# Substitution analysis of a nanobody against a DUF2283 domain-containing protein

Target, DUF2283 domain-containing protein from Chloroflexota: MKVRYDREADILVIEWLPGGVIDHAEHTGSLIAHFTADGRLVLLEILDARRFLAQVLQAALQGEGVLT
Starting binder, a nanobody (VHH): QVQLQESGGGLVQAGGSLRLSCAASGSISRIYAMGWYRQAPGKEREFVAGIYRNGITGYADSVKGRFTISRDNAKNTVYLQMNSLKPEDTAVYYCAVIERPSERFSLGNPEDYDYWGQGTQVTVSS

The predicted pose of the binder on its target:
Amino acid sequence: MKVRYDREADILVIEWLPGGVIDHAEHTGSLIAHFTADGRLVLLEILDARRFLAQVLQAALQGEGVLT
Amino acid sequence: QVQLQESGGGLVQAGGSLRLSCAASGSISRIYAMGWYRQAPGKEREFVAGIYRNGITGYADSVKGRFTISRDNAKNTVYLQMNSLKPEDTAVYYCAVIERPSERFSLGNPEDYDYWGQGTQVTVSS
């Protein structure tokens, strides 16, 4: 699994299956997922990545308790 | 509104090469993919090559190994390098973009593309 960040576009790119042959993409909300013809995830793009990461961090901090 | 400007078409001898360009301009929010389609007289428009914003490419079987698609990230521009041209490559070549993707989209489905260029003629003589 490789993770890249496109700073100009603010997109987080997660390469799930390196070398997979992409057949199609699915777009929902802030996510674009690229699949093989038989439905295996090859690559995931997270749009508006800074906002996504801030929300993930906030949730993780709340789940781990409060640091004082 | 997105406007597409193709260039680079022309007349070339079989075995020759051409490089097509397509620049997207206008009110552009985000381009998810750019592609090239072609239409010969009496035939339906067919997929040639496409590239997702992330750089992943797709090609029609008839052009694999001869054509190369690429893009300039800074200019919203896609290129098609066409090598080893054959008379059957003679067609009007259309640039297209996906700006408003459906829930499922691919490079090779023309119904997924929102905007189309006017086309550029490529003629390959024997």
């Amino acid at each position: 699994m490789k993770v890249r960040y496109d700073r100009e576009a603010d997109i987080l790119v997660i390469e799930w299956l390196p070398g997979g042959v992409i057949d199609h993409a699915e777009h929902t909300g802030s996510l674009i997922a690229h699949f093989t013809a038989d439905g295996r995830l090859v690559l995931l793009e997270i749009l508006d990545a800074r906002r996504f990461l801030a929300q993930v961090l906030q949730a993780a901090l709340q789940g781990e308790g409060v640091l004082t | 509104q997105v406007q597409l400007q193709e260039s680079g078409g022309g007349l070339v001898q079989a075995g020759g090469s051409l490089r097509l360009s397509c620049a997207a301009s206008g009110s552009i929010s985000r381009i998810y993919a750019m592609g090239w389609y072609r239409q010969a007289p009496g035939k339906e428009r067919e997929f040639v090559a496409g590239i997702y914003r992330n750089g992943i490419t797709g090609y029609a079987d008839s052009v694999k190994g001869r054509f190369t698609i690429s893009r300039d990230n800074a200019k919203n521009t896609v290129y098609l390098q066409m090598n080893s041209l054959k008379p059957e490559d003679t067609a009007v070549y259309y640039c297209a973009v996906i700006e408003r993707p459906s829930e499922r989209f691919s490079l090779g489905n023309p119904e997924d593309y929102d905007y189309w260029g006017q086309g550029t003629q490529v003629t390959v003589s024997s």

Residues are numbered sequentially along each chain as shown, so the nanobody positions do not follow an antibody numbering scheme. All structures and binding outcomes here are computed estimates, not measurements, and would need experimental confirmation.

The site lies mostly on strands of the target. It combines hydrophobic residues (Ile11, Val13, Ile32, Leu43, Leu47) with acidic ones (Asp6, Asp10, Asp23, Glu26, Glu45) and histidines (His24, His27, His34). Nearby loops add Glu8, Ala9 and Ile22.

In the starting model, binder Tyr32 in CDR1 rests against target Ile32. In CDR2, Tyr52 contacts Ile22 and His34, Asn54 hydrogen-bonds to His34, and Ile56 touches Ile22. In CDR3, Glu103 and Phe105 pair backbone to backbone with target His27 and Ala25, while Arg104 forms a salt bridge with Asp23. Each design below changes the working design, meaning the best one so far.

## 1. Tyr52→Leu

Our model suggests that Tyr52→Leu, in CDR2, enhances recognition of the target. Leu52 keeps the contacts Tyr52 made, with target Ile22 and His34. Around it, binder Tyr32 gains hydrogen bonds to His34 and Glu45, while Asn54 gives up its own contacts with those two residues and Pro101 leaves His27. A plausible reading is that position 52 works mainly through hydrophobic contact, which does not need the tyrosine hydroxyl. Leu52 enters the working design.

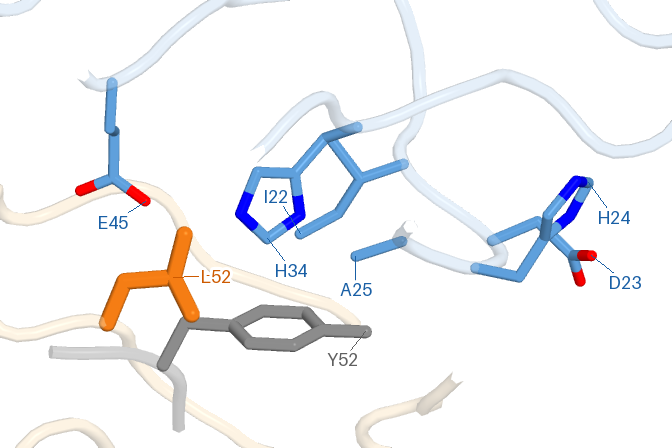
Close-up of Tyr52→Leu, with the old side chain in gray, the new one in orange and target residues, including Ile22, His34 and Glu45, in blue. The close-ups each come from a single predicted structure, whose polar contacts are dashed; the text goes by what most predictions agree on, which may be fewer bonds.

## 2. Arg53→Trp with Asn54→His

Arg53→Trp plus Asn54→His, scored against the target: a predicted loss in affinity. Both positions are in CDR2. Arg53 forms salt bridges with target Asp6 and Glu8 and lies against Ala9; Trp53 instead contacts Asp6, Ile11 and Val13. His54 keeps the backbone hydrogen bond to Arg4 and the bond to Glu45, but leaves Val13. The lost charge pairing may account for the decline, though the pair alone cannot apportion blame. The working design is unchanged.

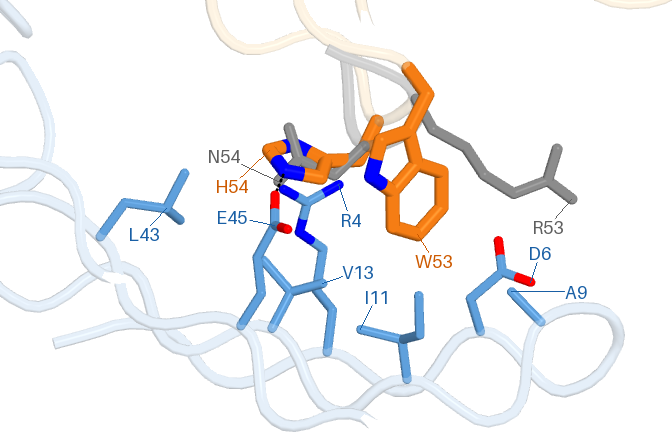
Close-up of Arg53→Trp and Asn54→His, with target residues including Asp6, Ile11, Val13 and Glu45.

## 3. Asn54→His

Of the two, the working design and the Asn54→His variant, the better predicted binder is the working design, by a large margin. Asn54 hydrogen-bonds to target Arg4 through its backbone, also bonds to Glu45, and touches Val13. With His54 alone, the model does not settle on a reliable placement, so there are no new contacts to interpret. The same substitution kept a readable interface when Trp53 accompanied it, and the contacts do not explain the difference. Asn54 stays.

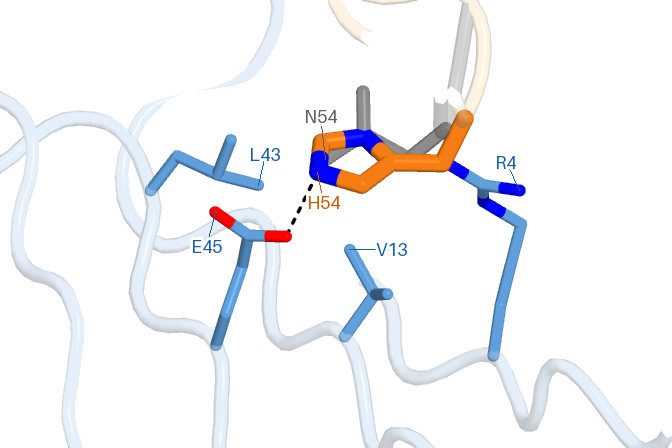
Close-up of Asn54→His, with target residues Arg4, Val13, Leu43 and Glu45.

## 4. Arg53→Trp

Arg53→Trp against the target: strongly unfavorable, by prediction. Arg53 pairs its positive charge with target Asp6 and Glu8 and also contacts Ala9. Tryptophan is large and aromatic but carries no charge, so it cannot replace those salt bridges, which is a likely contributor to the result. The variant's pose is too uncertain to show what Trp53 would touch instead. Arg53 stays in the working design.

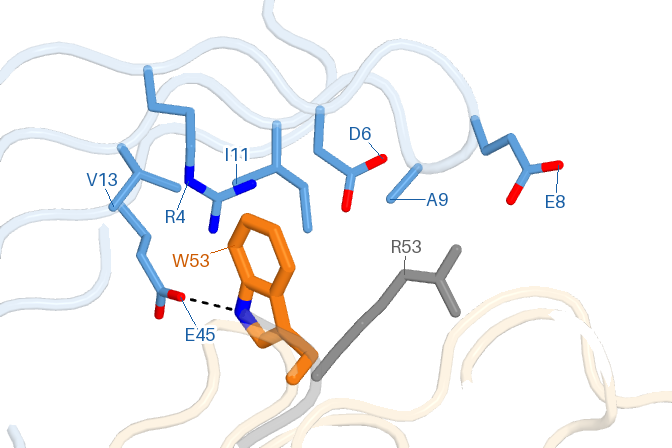
Close-up of Arg53→Trp, with target residues including Asp6, Glu8, Ala9 and Ile11.

## 5. Leu107→Val

Our model suggests that Leu107→Val, in CDR3, severely hinders recognition of the target. Leu107 sits at the edge of the interface, with only marginal contact to target Ile22 and Asp23. Valine is also hydrophobic and just slightly smaller, yet the predicted complex loses its well-defined arrangement. Such slight contacts do not explain so large an effect. The working design keeps Leu107.

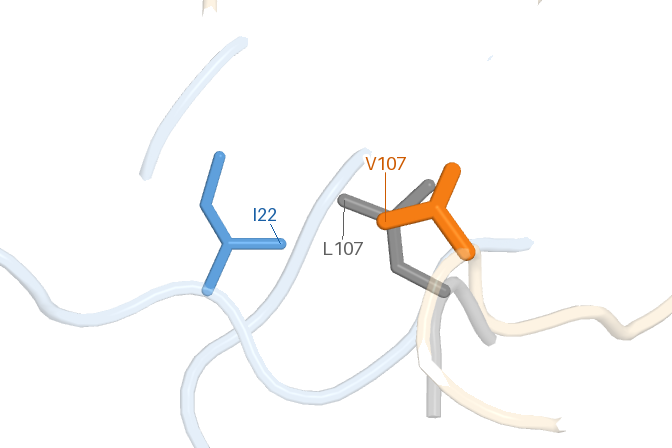
Close-up of Leu107→Val, with target residue Ile22.

## 6. Leu52→Trp with Ile56→Gly

Leu52→Trp plus Ile56→Gly, scored against the target: a predicted gain in affinity. Both substitutions are in CDR2, and the binder shifts on the target. Leu52 contacts Ile22 and His34; Trp52 keeps both and adds His24 and Ala25. Ile56 contacts Ile22 and Leu43, whereas Gly56 makes no lasting contact. Asn54 now hydrogen-bonds to His34 and touches Leu43, while Tyr32 loses its bonds to His34 and Glu45. The broader surface of Trp52 may help, but the two substitutions are not separated here. Both enter the working design.

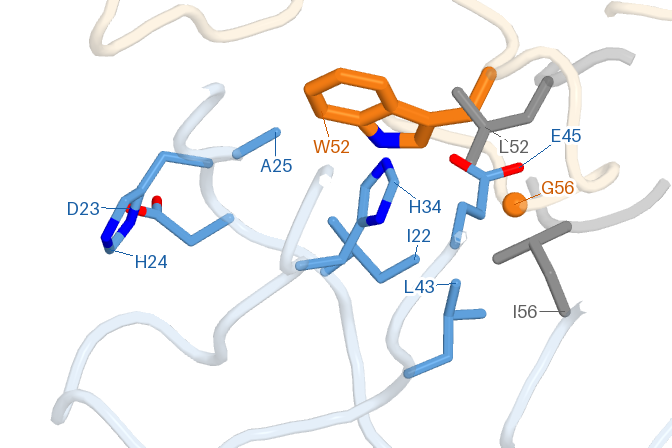
Close-up of Leu52→Trp and Ile56→Gly, with target residues including Ile22, His24, Ala25, His34 and Leu43.

## 7. Gly56→Trp

Of the two, the working design and the Gly56→Trp variant, the better predicted binder is neither; they come out about level. Gly56 has no steady contact with the target, while Trp56 reaches Gly20, Ile22, Val42 and Leu43. The added hydrophobic contact brings no predicted benefit, perhaps because it is offset by costs that the contacts do not reveal. The working design retains Gly56.

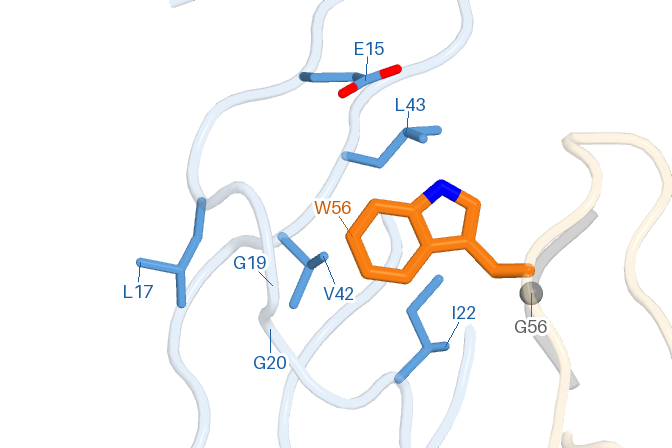
Close-up of Gly56→Trp, with target residues including Gly20, Ile22, Val42 and Leu43.

## 8. Asn54→His

Asn54→His against the target, now alongside Trp52 and Gly56: favorable, by prediction. Asn54 hydrogen-bonds to His34 and touches Leu43. His54 exchanges that bond for a backbone hydrogen bond to Arg4 and contacts His34, Leu43 and Glu45. Nearby, Arg30 and Arg53 both gain contact with Ala9, while Trp52 leaves His24. The larger aromatic ring probably covers more of the target than asparagine does. Since the same substitution scored far worse beside Leu52 and Ile56, its value appears to depend on its surroundings. His54 enters the working design.

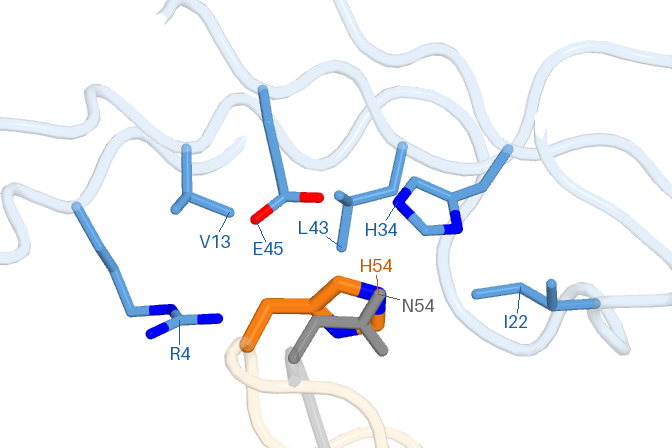
Close-up of Asn54→His, with target residues including Arg4, His34, Leu43 and Glu45.

## 9. Trp52→Phe

Our model suggests that Trp52→Phe hinders recognition of the target. Trp52 contacts Ile22, Ala25 and His34; Phe52 keeps the first and last but loses Ala25. Tyr32 regains hydrogen bonds to His34 and Glu45 but leaves Leu47, and Arg30 loses its side-chain hydrogen bond to the backbone of Ala9. Phenylalanine is aromatic but smaller, so reduced coverage is a reasonable inference. Trp52 is retained.

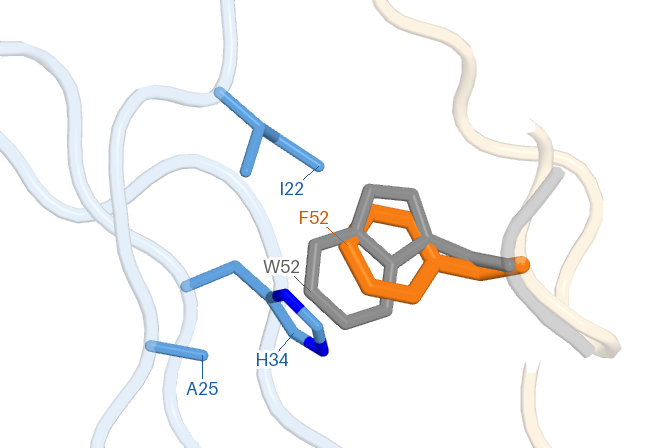
Close-up of Trp52→Phe, with target residues Ile22, Ala25 and His34.

## 10. Ser102→Tyr

Ser102→Tyr, scored against the target: a predicted loss in affinity. Ser102, in CDR3, comes only marginally close to target His27, and Tyr102 does no better. The differences lie elsewhere: Arg30 and Arg53 lose contact with Ala9, and Tyr32 loses Leu47. The bulkier side chain may disturb the fit without earning contacts of its own. Ser102 remains in the working design.

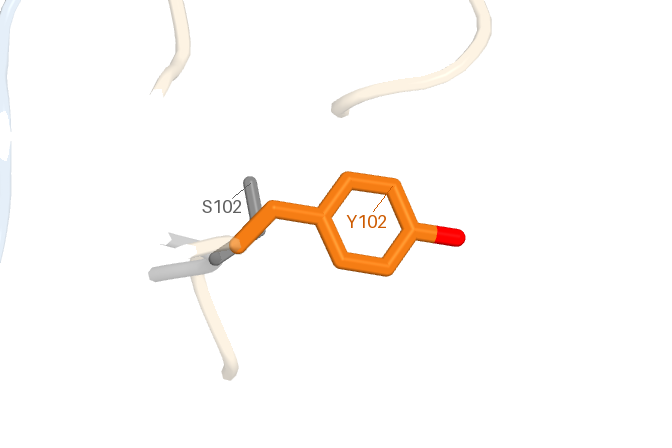
Close-up of Ser102→Tyr, where no target residue is close enough to be drawn.

## 11. Tyr32→Asn

Of the two, the working design and the Tyr32→Asn variant, the better predicted binder is the working design. Tyr32, in CDR1, lies against target Ile32 and Leu47. Asn32 retains only a faint contact with Ile32. Arg30 moves onto Leu47 but gives up its hydrogen bond and packing at Ala9, which Arg53 also leaves. A small polar amide is probably a poor substitute for an aromatic ring beside these hydrophobic residues. Tyr32 stays.

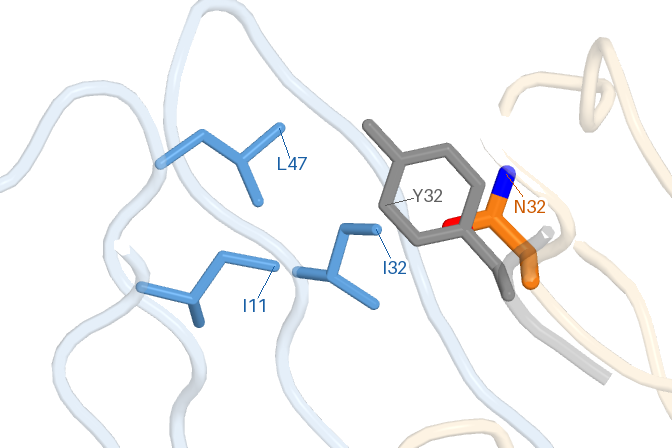
Close-up of Tyr32→Asn, with target residues Ile11, Ile32 and Leu47.

## 12. Arg53→Trp

Arg53→Trp against the target, now beside Trp52 and His54: unfavorable, by prediction. Arg53 forms salt bridges with Asp6 and Glu8 and contacts Ala9. Trp53 keeps Ala9 and adds Ile11, but the charge pairing disappears. Arg30 also loses its contacts with Ala9, and Tyr32 leaves Leu47. As before, the likely cost is an uncharged side chain facing two acidic residues. The working design keeps Arg53.

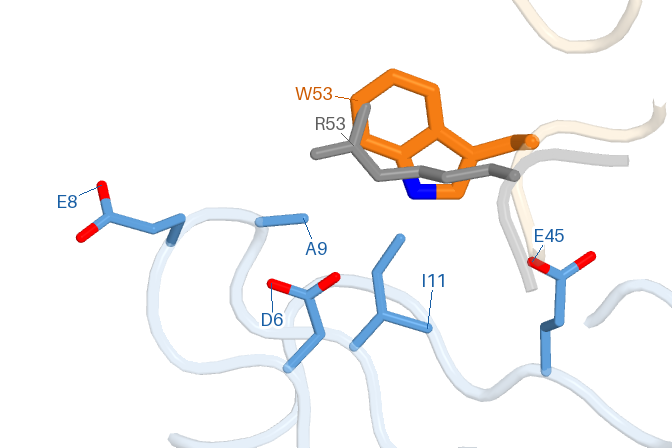
Close-up of Arg53→Trp, with target residues including Asp6, Glu8, Ala9 and Ile11.

## 13. Arg30→Lys

Our model suggests that Arg30→Lys, in CDR1, does not appreciably affect recognition of the target. Arg30 hydrogen-bonds through its side chain to the backbone of Ala9 and packs against that residue; Lys30 does both as well. The two side chains are long and positively charged, which plausibly makes them interchangeable here. With no predicted advantage, the substitution is not carried forward.

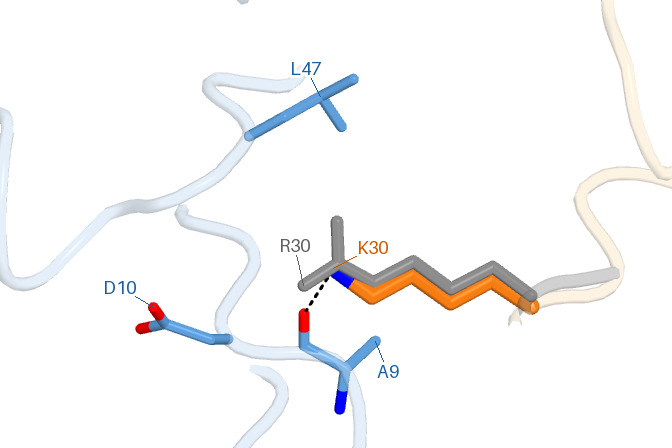
Close-up of Arg30→Lys, with target residues Ala9, Asp10 and Leu47.

## 14. Glu103→Asp with Arg104→Asp

Glu103→Asp plus Arg104→Asp, scored against the target: a large predicted loss in affinity. In CDR3, Glu103 pairs backbone to backbone with target His27, and Arg104 hydrogen-bonds to His24 and packs on it. No dependable placement emerges for the variant. Glu103→Asp preserves charge, whereas Arg104→Asp reverses it in a region containing acidic Asp23, so the latter is the more suspect, but the pair does not isolate it. Neither substitution is kept.

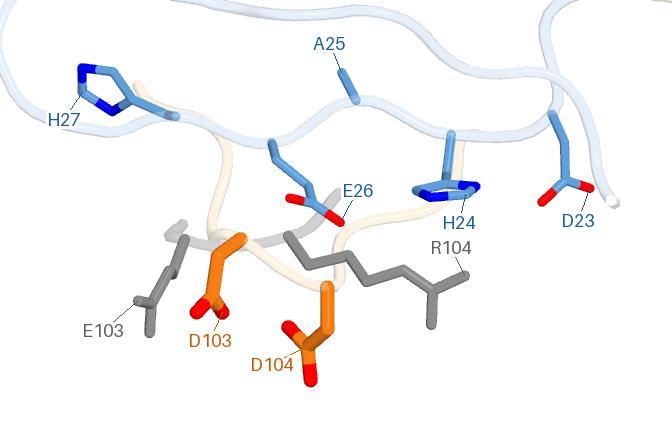
Close-up of Glu103→Asp and Arg104→Asp, the variant laid onto the earlier design's pose, with target residues including Asp23, His24 and His27.

## 15. His54→Phe with Arg104→Asp

Of the two, the working design and the variant with His54→Phe and Arg104→Asp, the better predicted binder is the working design, by a large margin. His54 bonds to Arg4 through its backbone and contacts His34, Leu43 and Glu45; Arg104 engages His24. The variant again lacks a trustworthy pose. Charge reversal at position 104 is common to this design and the previous one, which hints at its importance without proving it. The effect of Phe54 remains unknown, and the working design stands.

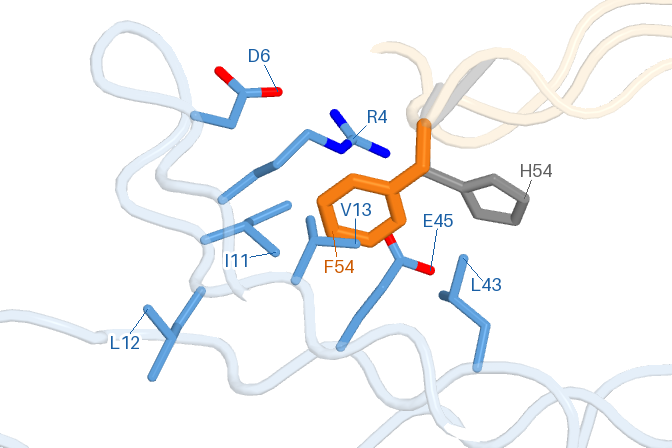
Close-up of His54→Phe, the variant laid onto the earlier design's pose, with target residues including Arg4, Leu43 and Glu45.

## 16. Pro101→Lys with Phe105→Met

Pro101→Lys plus Phe105→Met against the target: strongly unfavorable, by prediction. Pro101 makes a backbone hydrogen bond to His27 and packs on it. Lys101 loses that bond, though it touches His27, Ile32 and Leu47. Met105 keeps the backbone pairing with Ala25 but loses the packing of Phe105 on Ala25 and Ile32. New hydrogen bonds from His54 to His34 and from Ser106 to the backbone of Asp23 do not compensate. Loss of the aromatic ring may matter, but the two changes are not separated. Neither is adopted.

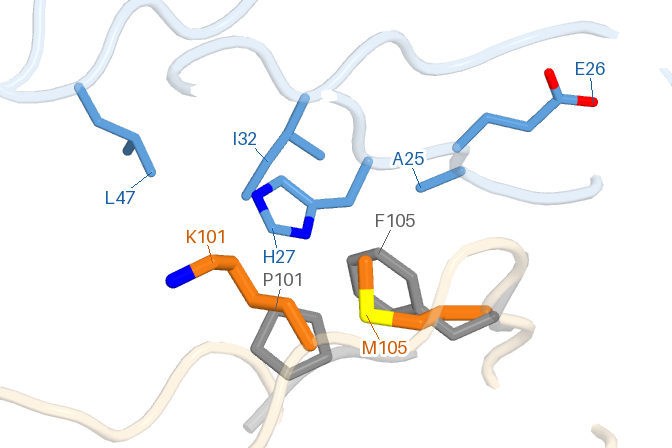
Close-up of Pro101→Lys and Phe105→Met, with target residues including Ala25, His27, Ile32 and Leu47.

## Final design and what the target favors

The best design overall is the one established by Asn54→His in the eighth design. It differs from the start by Tyr52→Trp, Asn54→His and Ile56→Gly, and is predicted to bind far better.

Final binder: QVQLQESGGGLVQAGGSLRLSCAASGSISRIYAMGWYRQAPGKEREFVAGIWRHGGTGYADSVKGRFTISRDNAKNTVYLQMNSLKPEDTAVYYCAVIERPSERFSLGNPEDYDYWGQGTQVTVSS

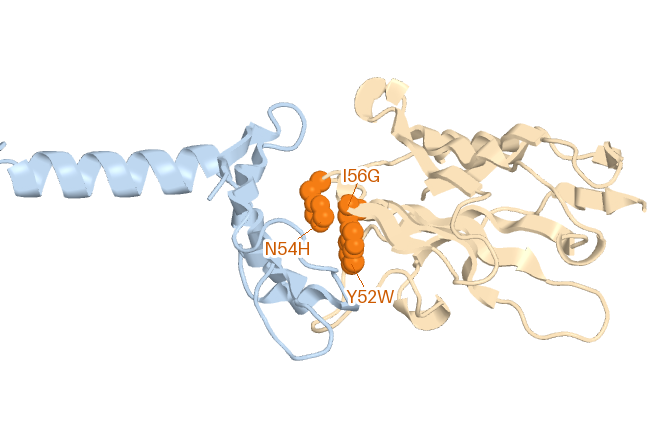
The whole final complex, with the target in pale blue, the binder in pale orange and the side chains that differ from the start shown as orange spheres.

The predictions favor a broad aromatic side chain at position 52, against target Ile22, Ala25 and His34: tryptophan scores above phenylalanine, and leucine above the original tyrosine. Position 53 calls for a positive charge facing Asp6 and Glu8, since tryptophan scores worse in every setting tried. Histidine suits position 54 only in the right surroundings, here with Trp52 and Gly56.

In CDR1, position 32 favors an aromatic ring over asparagine beside Ile32 and Leu47, and position 30 accepts either arginine or lysine near Ala9. Position 56 can stay bare, as filling it with tryptophan adds contacts but no predicted gain.

In CDR3, the backbone pairing of Glu103 and Phe105 with His27 and Ala25 looks worth preserving. So do Pro101, Phe105 and the positive charge of Arg104, though those positions were tested only in combinations. The predictions also advise against bulk at position 102 and against trimming Leu107, even though neither residue makes much direct contact.